The target was carbonic anhydrase from Gossypium (cotton), possibly a single domain of it.

Target sequence: MPGQAFVSRNIANMVPPFDQLRHTETGAVIEYAIKALKVKNILVIGHSRCGGVERLMNLPDDSDSHTYDFIDDWVKIGLPAKKKVLEENNGLPCEELLKLCEKESVNNSLGNLLTYPYVRDAMTSGQLALRGGYYDFVNGHFEQWRAFTPAPPLPPMPQPF

Starting minibinder sequence: MTYKQRLKRAIRQFLPILRAEKGLSDEELLDELNALRVIVGNFYPDPNDPESRKPTGTEYLNVYEQ

Backbone model:
């Protein structure tokens, strides 16, 4: 189909780890992309002002309190990204931490893709590349990077155009 | 700018990178685009753009249409 990209839209552009009992619709989307469509690239696009990542950053650390049953369970996919950002950047303002987490959540999702056996197989055979992206609403800038390959180094912080 | 316009702009900024990595012709780039899976979230919600409030889903998006 000329000029068409195949797009999967979800809350906060997250990919869960492989789990046949949780978030199974997303697992089916990934399985179909690899086994049926044989895609050559998966691009996960994060973005500025992400409400789902903002919710993730505001979740209580030590509470089982859950305002949302499904939304909170979904955004918790990004908990490893939140933990890493907070541990590495203690003392930054909340808005700076949100930006860092928006990008780190993309990397977390890329890492979770490797928990799918058929994703690993497609990457090992050289048929699939995993890529991160970040779209900044303020300047319209899009940044892209390769993951888990001996490719050029990931781009630095987003640059204005 | 609508949700779809922003997504198209992001993907259009990706296409030159993909072309350069592999030295693709125009026809080859279209083939690579058809073999791309994009995982994306809801961009900034806009009360005047119903697409910015759509639920999750999967769709084809023509990145060259305005």
């Amino acid at each position: 189909m000329p000029g068409q990209a195949f797009v999967s839209r979800n809350i906060a552009n997250m990919v869960p780890p492989f789990d046949q009992l949780r978030h199974t619709e997303t697992g089916a989307v990934i399985e179909y992309a690899i086994k049926a469509l044989k895609v050559k690239n998966i691009l996960v696009i994060g973005h500025s002002r992400c409400g789902g990542v903002e919710r993730l950053m505001n979740l209580p650390d030590d509470s089982d309190s859950h305002t949302y049953d499904f939304i909170d369970d979904w955004v918790k996919i990004g908990l490893p990204a939140k933990k890493k950002v907070l541990e590495e950047n203690n003392g930054l303002p909340c808005e700076e931490l949100l930006k860092l987490c928006e990008k780190e959540s993309v990397n977390n999702s890329l890492g979770n893709l490797l928990t799918y056996p058929y994703v690993r197989d497609a990457m090992t055979s050289g048929q699939l590349a995993l890529r991160g992206g970040y779209y900044d609403f303020v300047n319209g800038h899009f940044e892209q990077w390769r993951a888990f390959t001996p490719a050029p180094p990931l781009p630095p912080m987003p640059q204005p155009f | 700018m609508t949700y779809k316009q922003r997504l198209k702009r992001a993907i259009r900024q990706f296409l030159p990178i993909l072309r350069a990595e592999k030295g693709l012709s125009d026809e080859e780039l279209l083939d690579e685009l058809n073999a791309l899976r994009v995982i994306v979230g809801n961009f900034y919600p806009d009360p005047n753009d119903p697409e910015s409030r759509k639920p999750t889903g999967t769709e084809y998006l023509n990145v060259y249409e305005q």

All structures and binding outcomes described here come from computation, and none was measured in an experiment.

The first variant had threonine in place of Val40, in the binder's first strand, and predicted affinity rose. Valine had formed backbone hydrogen bonds with the target's Ser8 and Asn10 and packed against its Arg9 and Ile45. Threonine kept all but the Ile45 contact. Elsewhere, the binder's Glu51 gained a salt bridge to the target's Arg9, although the binder's Asn42 lost its hydrogen bonds to Arg9 and His47. Threonine has valine's branched, strand-favoring shape, and its hydroxyl may suit these partly polar surroundings. This variant became the running best.

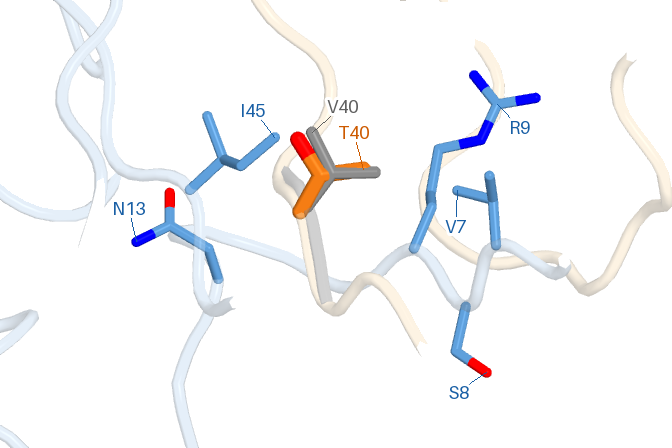
Threonine in place of binder Val40 near the target's Ser8, Arg9 and Ile45, with the old side chain gray, the new one orange and target residues blue. These views use one predicted model apiece and draw its polar contacts as dashes; the description keeps to bonds found in a majority of the models.

Aspartate in place of Glu51, in a binder loop, came together with arginine in place of Glu59, in the second strand. Computed binding went down. The shorter Asp51 kept a backbone hydrogen bond to the target's Arg9 but lost the salt bridge. Arg59 still paired with the backbone of the target's Val7, while bringing positive charge into the neighborhood of Arg9. Either mutation could have been responsible, and neither was kept.

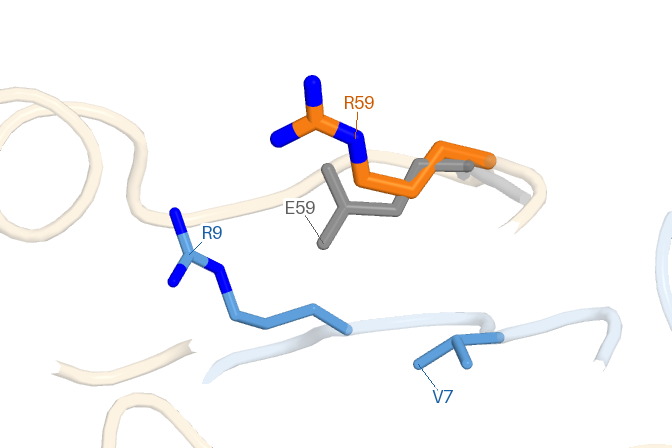
Arginine in place of binder Glu59, with the target's Val7 and Arg9.

Leucine in place of Ala10, in the binder's first helix, was predicted to be deleterious. Like alanine, it rested against the target's Tyr135 and Phe142. However, the binder's Gln13 lost its hydrogen bonds to the backbone of the target's Gly140 and Phe142, and the binder's Arg6 left the target's Phe137. Leucine's shape may have nudged the helix out of its seat, so alanine stayed.

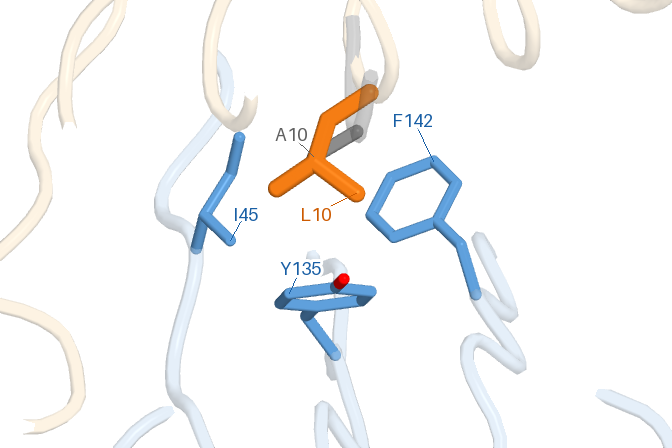
Leucine in place of binder Ala10, with the target's Ile45, Tyr135 and Phe142.

With isoleucine in place of Pro55, in a binder loop, predicted affinity hardly moved. Both side chains lay against the target's Ile11, and either presumably offered enough nonpolar surface. A new hydrogen bond from the binder's Tyr3 to the target's Arg9 brought no clear advantage, and the mutation was not retained.

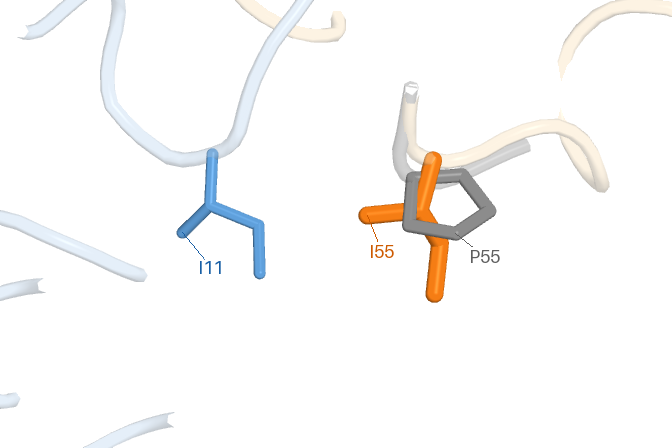
Isoleucine in place of binder Pro55, beside the target's Ile11.

Glutamate in place of the binder's Thr40 made the modelled interaction much weaker, and the complex could no longer be placed with confidence. Threonine had paired with the backbone of the target's Ser8 and Asn10 and leaned on Arg9. With no reliable new contacts to inspect, one can only infer that a long, charged side chain fitted poorly where compact valine and threonine had been accommodated, despite the arginine nearby. Threonine remained.

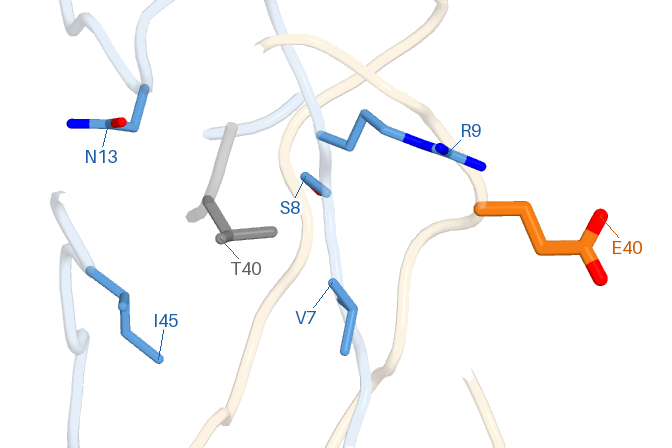
Glutamate in place of binder Thr40, superimposed on the earlier design's pose near the target's Ser8, Arg9 and Ile45.

Isoleucine in place of the binder's Ala10 was predicted to be neutral. It packed against the target's Tyr135 and Phe142 as alanine had, and the hydrogen bonds of the binder's Gln13 survived. Since isoleucine and leucine are the same size, the earlier penalty probably reflected where the side chain branched more than its bulk. The running best kept alanine.

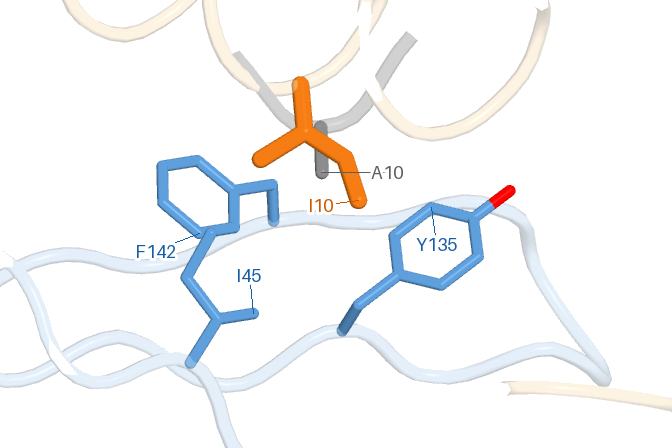
Isoleucine in place of binder Ala10, with the target's Ile45, Tyr135 and Phe142.

Next came glutamine in place of Leu61, in the binder's second strand, and predicted affinity fell. Glutamine preserved both the backbone pairing with the target's Ala5 and the contact with its Val7. The difference was probably chemical, since a polar amide is a poorer partner than leucine for valine's methyl groups. The mutation was dropped.

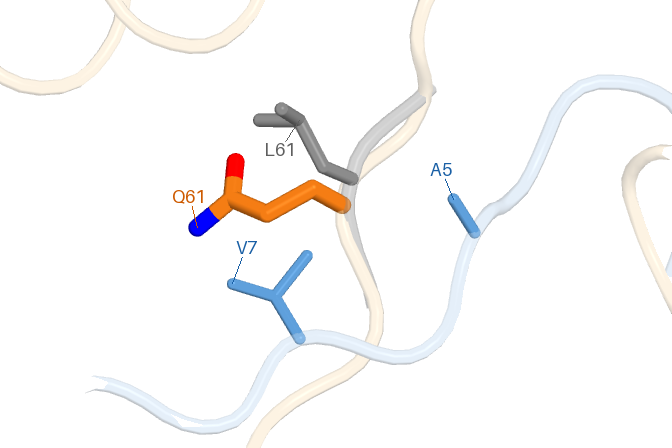
Glutamine in place of binder Leu61, with the target's Ala5 and Val7.

When alanine stood in place of Ile17, in the binder's first helix, computed binding went down sharply and no dependable pose emerged. Isoleucine had packed against the target's Gln144. Cutting it back to a methyl group may have removed support for the helix, either against the target or within the binder itself. Isoleucine was retained.

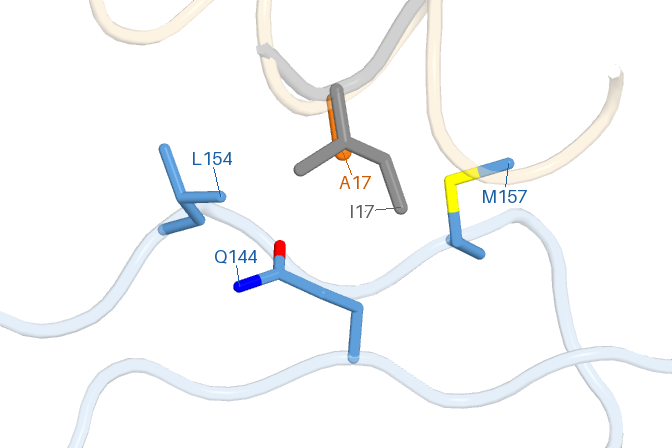
Alanine in place of binder Ile17, with the target's Gln144, Leu154 and Met157.

Methionine in place of Asn62, at the end of the binder's second strand, was predicted to be strongly deleterious, and the docking became uncertain. Asparagine had only grazed the target's Pro2, Gly3 and Gln4. Such light contacts did not explain so large a loss, and the running best was left unchanged.

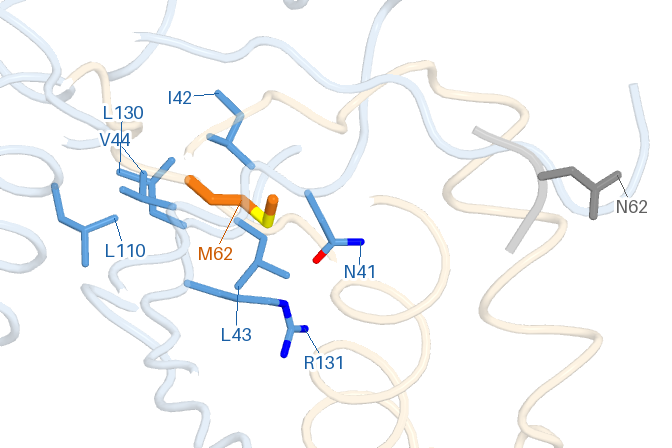
Methionine in place of binder Asn62, overlaid on the earlier design's pose, with target residues including Asn41, Leu43 and Arg131.

Another variant combined asparagine in place of Glu32, in the binder's second helix, with threonine in place of Ile39, in its first strand. Predicted affinity fell steeply, leaving no trustworthy model of the complex. Glu32 had formed a salt bridge with the target's Lys40 and a hydrogen bond with Asn41. Ile39 had packed against the target's Val15 and Val44 while pairing with the backbone of Leu43 and Ile45. The mutations removed a complementary charge and some hydrophobic surface at once, so their effects could not be separated. Both were discarded.

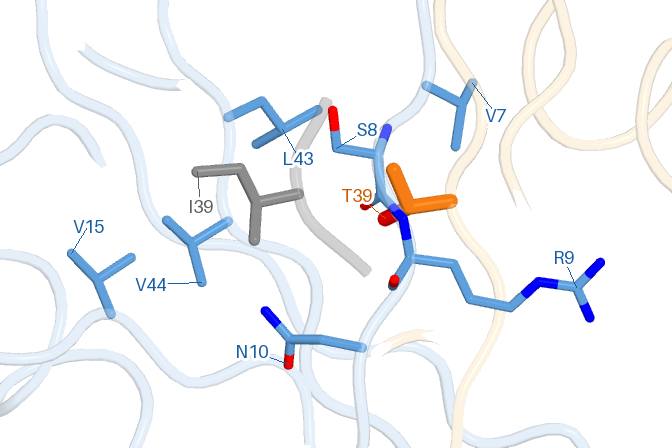
Threonine in place of binder Ile39, set onto the earlier design's pose near the target's Val15, Leu43 and Val44.

Arginine in place of the binder's Leu61 was paired with tyrosine in place of Val63, in the loop that follows. The modelled interaction got far weaker. The original residues had bonded to the backbone of the target's Ala5 and Gly3, respectively, with leucine also covering Val7. Arg61 now merely brushed the target's Glu54, and Tyr63 had no consistent partner, suggesting that this end of the strand had come away. That agreed with a preference for a nonpolar residue at position 61, though the tyrosine may have contributed. Neither was adopted.

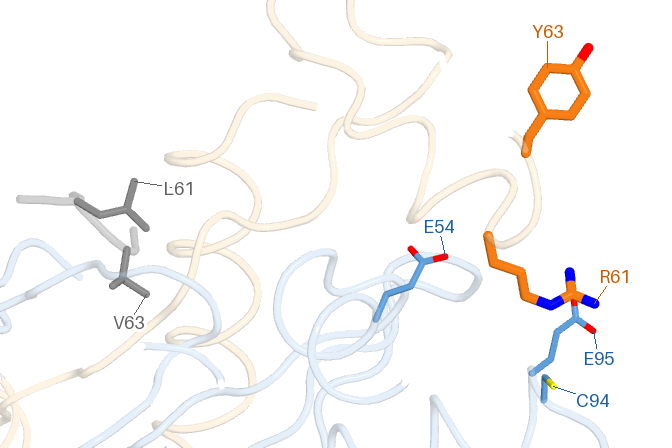
Arginine in place of binder Leu61 and tyrosine in place of Val63, with the old binder overlaid on the new pose near the target's Glu54, Cys94 and Glu95.

With valine in place of Leu33, in the binder's second helix, and methionine in place of Arg37, in its first strand, computed binding went up. Arginine had hydrogen-bonded to the target's Ser8 while lying among the nonpolar Phe6, Ala33 and Val39. Methionine gave up that bond, kept the packing and backbone pairing, and also reached the target's Ile42. A flexible, uncharged chain plausibly suited this hydrophobic site better.

Val33 touched only the target's Gly3, whereas leucine had also covered Gln4 and Ala5, but the binder's Asn34 now bonded to the backbone of Gly3 and Gln4. The salt bridge from the binder's Glu51 disappeared, so the gain evidently did not depend on it. Neither mutation could be credited alone, and both entered the running best.

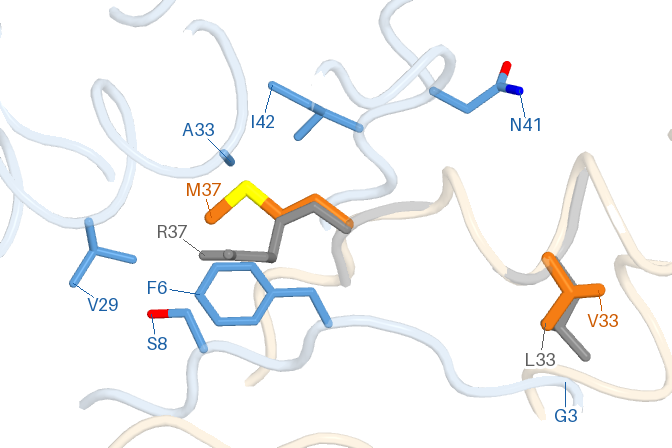
Methionine in place of binder Arg37 and valine in place of Leu33, with the target's Gly3, Phe6, Ser8, Ala33 and Ile42.

Tyrosine in place of Gly57, at the start of the binder's second strand, lowered predicted affinity. Glycine had paired with the backbone of the target's Arg9. Tyrosine made no lasting contact, and the binder's adjacent Thr56 lost its hold on the target's Asn10. The strand may have needed glycine's small size or conformational freedom to approach so closely. Glycine was kept.

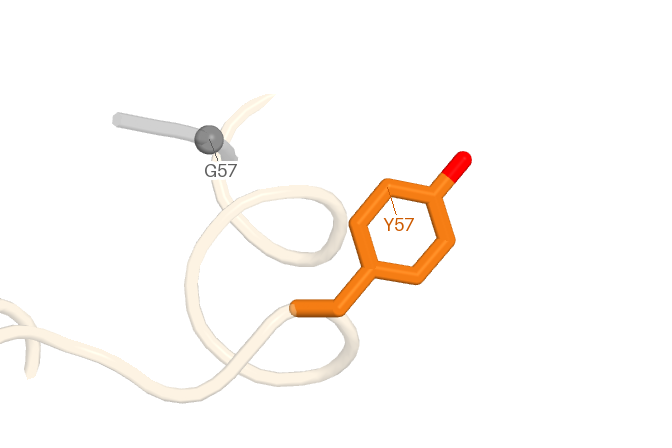
Tyrosine in place of binder Gly57, with the old binder overlaid on the new pose and no target residue near enough to draw.

Tyrosine in place of Leu7, in the binder's first helix, together with glutamate in place of Thr56, in a loop, weakened the modelled interaction. Leucine had packed against the target's Val7, but tyrosine lay against Arg9 instead. The helix also lost contacts with the target's Phe137 and Phe142. Glu56 touched the target's Asn10 just as threonine had. This pattern pointed tentatively to the larger ring disturbing the helix, although tyrosine was not tried alone. The pair was set aside.

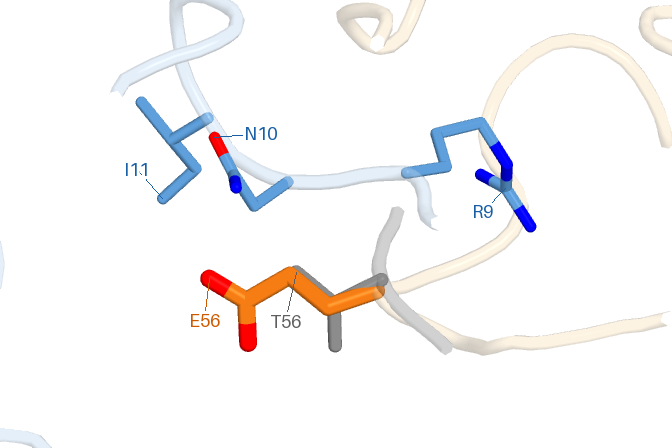
Glutamate in place of binder Thr56, with the target's Arg9, Asn10 and Ile11.

Histidine in place of Arg6, in the binder's first helix, was predicted to be beneficial. In the running best, arginine had packed only against the target's Phe137. Histidine retained that contact and both packed against and hydrogen-bonded to Tyr135. The binder's own Arg9 also gained a hydrogen bond to the backbone of the target's Gly140. A compact polar ring seemed well matched to these aromatic residues, apparently outweighing losses such as the salt bridge from the binder's Glu21 to the target's Arg146. Histidine was carried forward.

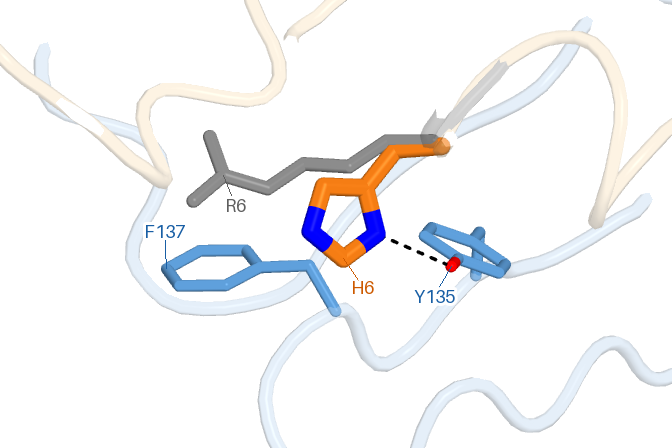
Histidine in place of binder Arg6, with the target's Tyr135 and Phe137.

Proline in place of Val33, in the binder's second helix, sent computed binding far down. Valine had rested on the target's Gly3, whereas proline only skimmed its Met1 and Leu37. On either side, the binder's Glu32 lost its hydrogen bond to the target's Asn41, and the binder's Asn34 lost its bond to Gly3. Proline restricts the backbone and lacks an amide hydrogen, so it probably distorted a segment that had accepted leucine and valine. It was not kept.

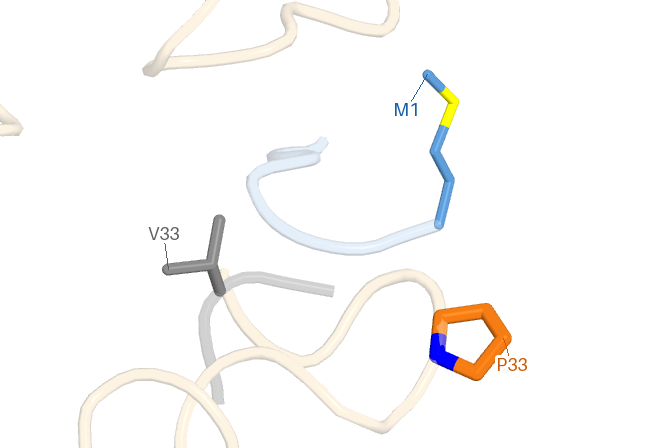
Proline in place of binder Val33, with the old binder superimposed on the new pose near the target's Met1.

Leucine in place of Glu59 and isoleucine in place of Tyr60, both in the binder's second strand, produced a large fall in predicted affinity. Glu59 had paired with the backbone of the target's Val7, and Tyr60 had packed against Gln4 and Phe6. Leu59 instead lay against the target's Arg9, while Ile60 found no stable partner. The strand appeared to have slipped out of its pairing, though which mutation caused this was unclear. Both were abandoned.

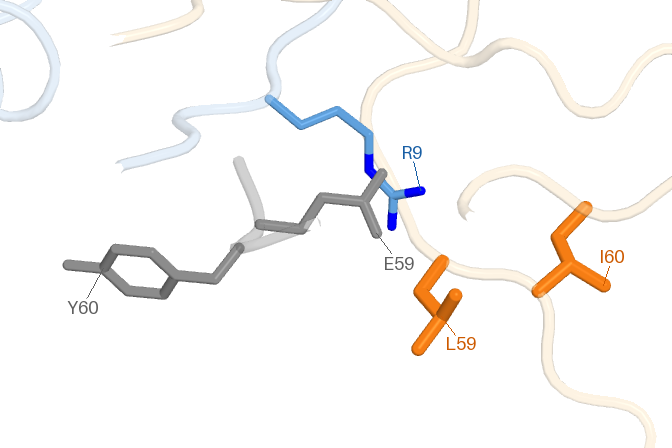
Leucine in place of binder Glu59 and isoleucine in place of Tyr60, with the old binder overlaid on the new pose near the target's Arg9.

Phenylalanine in place of Tyr64, near the binder's C terminus, left computed binding essentially unchanged. Either ring packed against the target's Gly3, which suggested that the hydroxyl contributed little. The running best retained tyrosine.

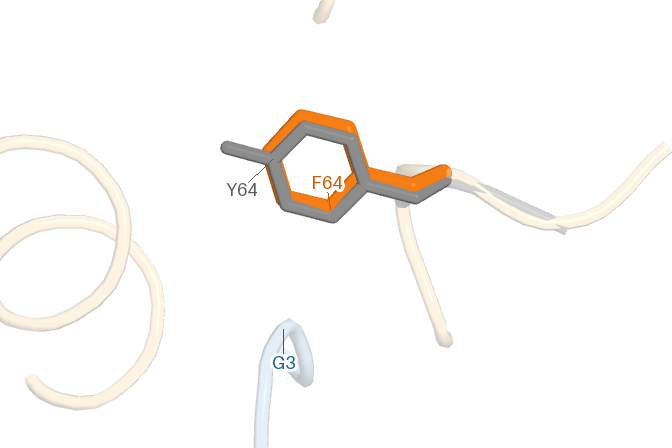
Phenylalanine in place of binder Tyr64, beside the target's Gly3.

With aspartate in place of the binder's Glu59 and valine in place of Tyr60, the modelled interaction stayed about as strong. Aspartate preserved the backbone pairing with the target's Val7, and valine still touched Gln4 but no longer reached Phe6. The aromatic ring was thus dispensable in this combination. Alongside the earlier variants, this hinted that an acidic residue at position 59 mattered more, although that position was never changed alone. These mutations were not carried forward.

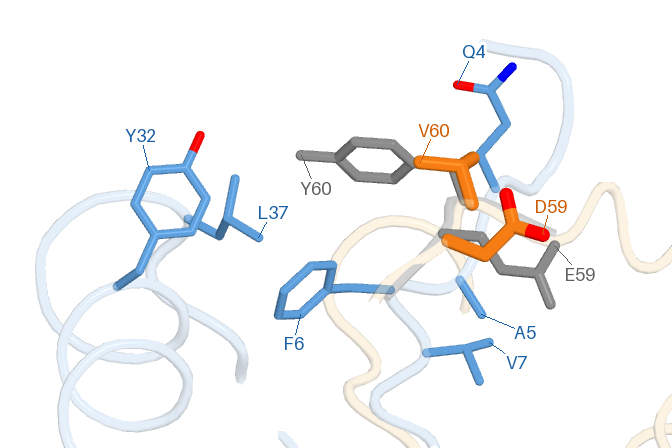
Aspartate in place of binder Glu59 and valine in place of Tyr60, with target residues including Gln4, Phe6 and Val7.

The best design overall carried histidine in place of Arg6, valine in place of Leu33, methionine in place of Arg37 and threonine in place of Val40. Its predicted affinity was far above that of the starting design, and its interface was modelled with confidence.

Final sequence: MTYKQHLKRAIRQFLPILRAEKGLSDEELLDEVNALMVITGNFYPDPNDPESRKPTGTEYLNVYEQ

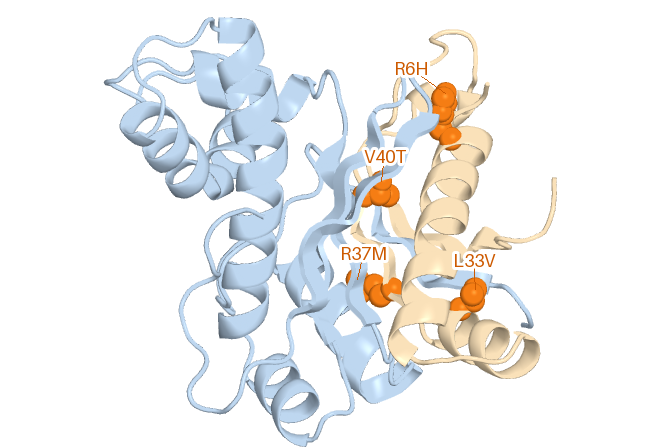
The whole final complex, with the target pale blue, the binder pale orange and side chains that differ from the start shown as orange spheres.

For this target, the predictions favored a binder built around backbone pairing. Binder residues 35 to 40 paired with the target's Phe6 to Asn10 on one side and Lys40 to Ile45 on the other, while binder positions 57, 59, 61 and 63 followed the target from Arg9 back to Gly3. Along these strands, the preferred residues were a compact threonine at 40, glycine at 57, asparagine at 62 and a nonpolar leucine at 61 against the target's Val7. Evidence from combined mutations also supported methionine at 37, isoleucine at 39 and acidic residues at 32 and 59, with valine at 33.

On the first helix, the models favored histidine at 6 against the target's Tyr135 and Phe137, and a substantial hydrophobic side chain at 17. Position 10 accepted alanine or isoleucine, both of which left the binder's Gln13 bonded to the target's backbone. Positions 55 and 64 tolerated the nonpolar replacements tried. The predictions argued against leucine at 10, alanine at 17, proline at 33, glutamate at 40, a bulky ring at 57, polar residues at 61 and methionine at 62, and more generally against changes that pulled the second strand away from the target.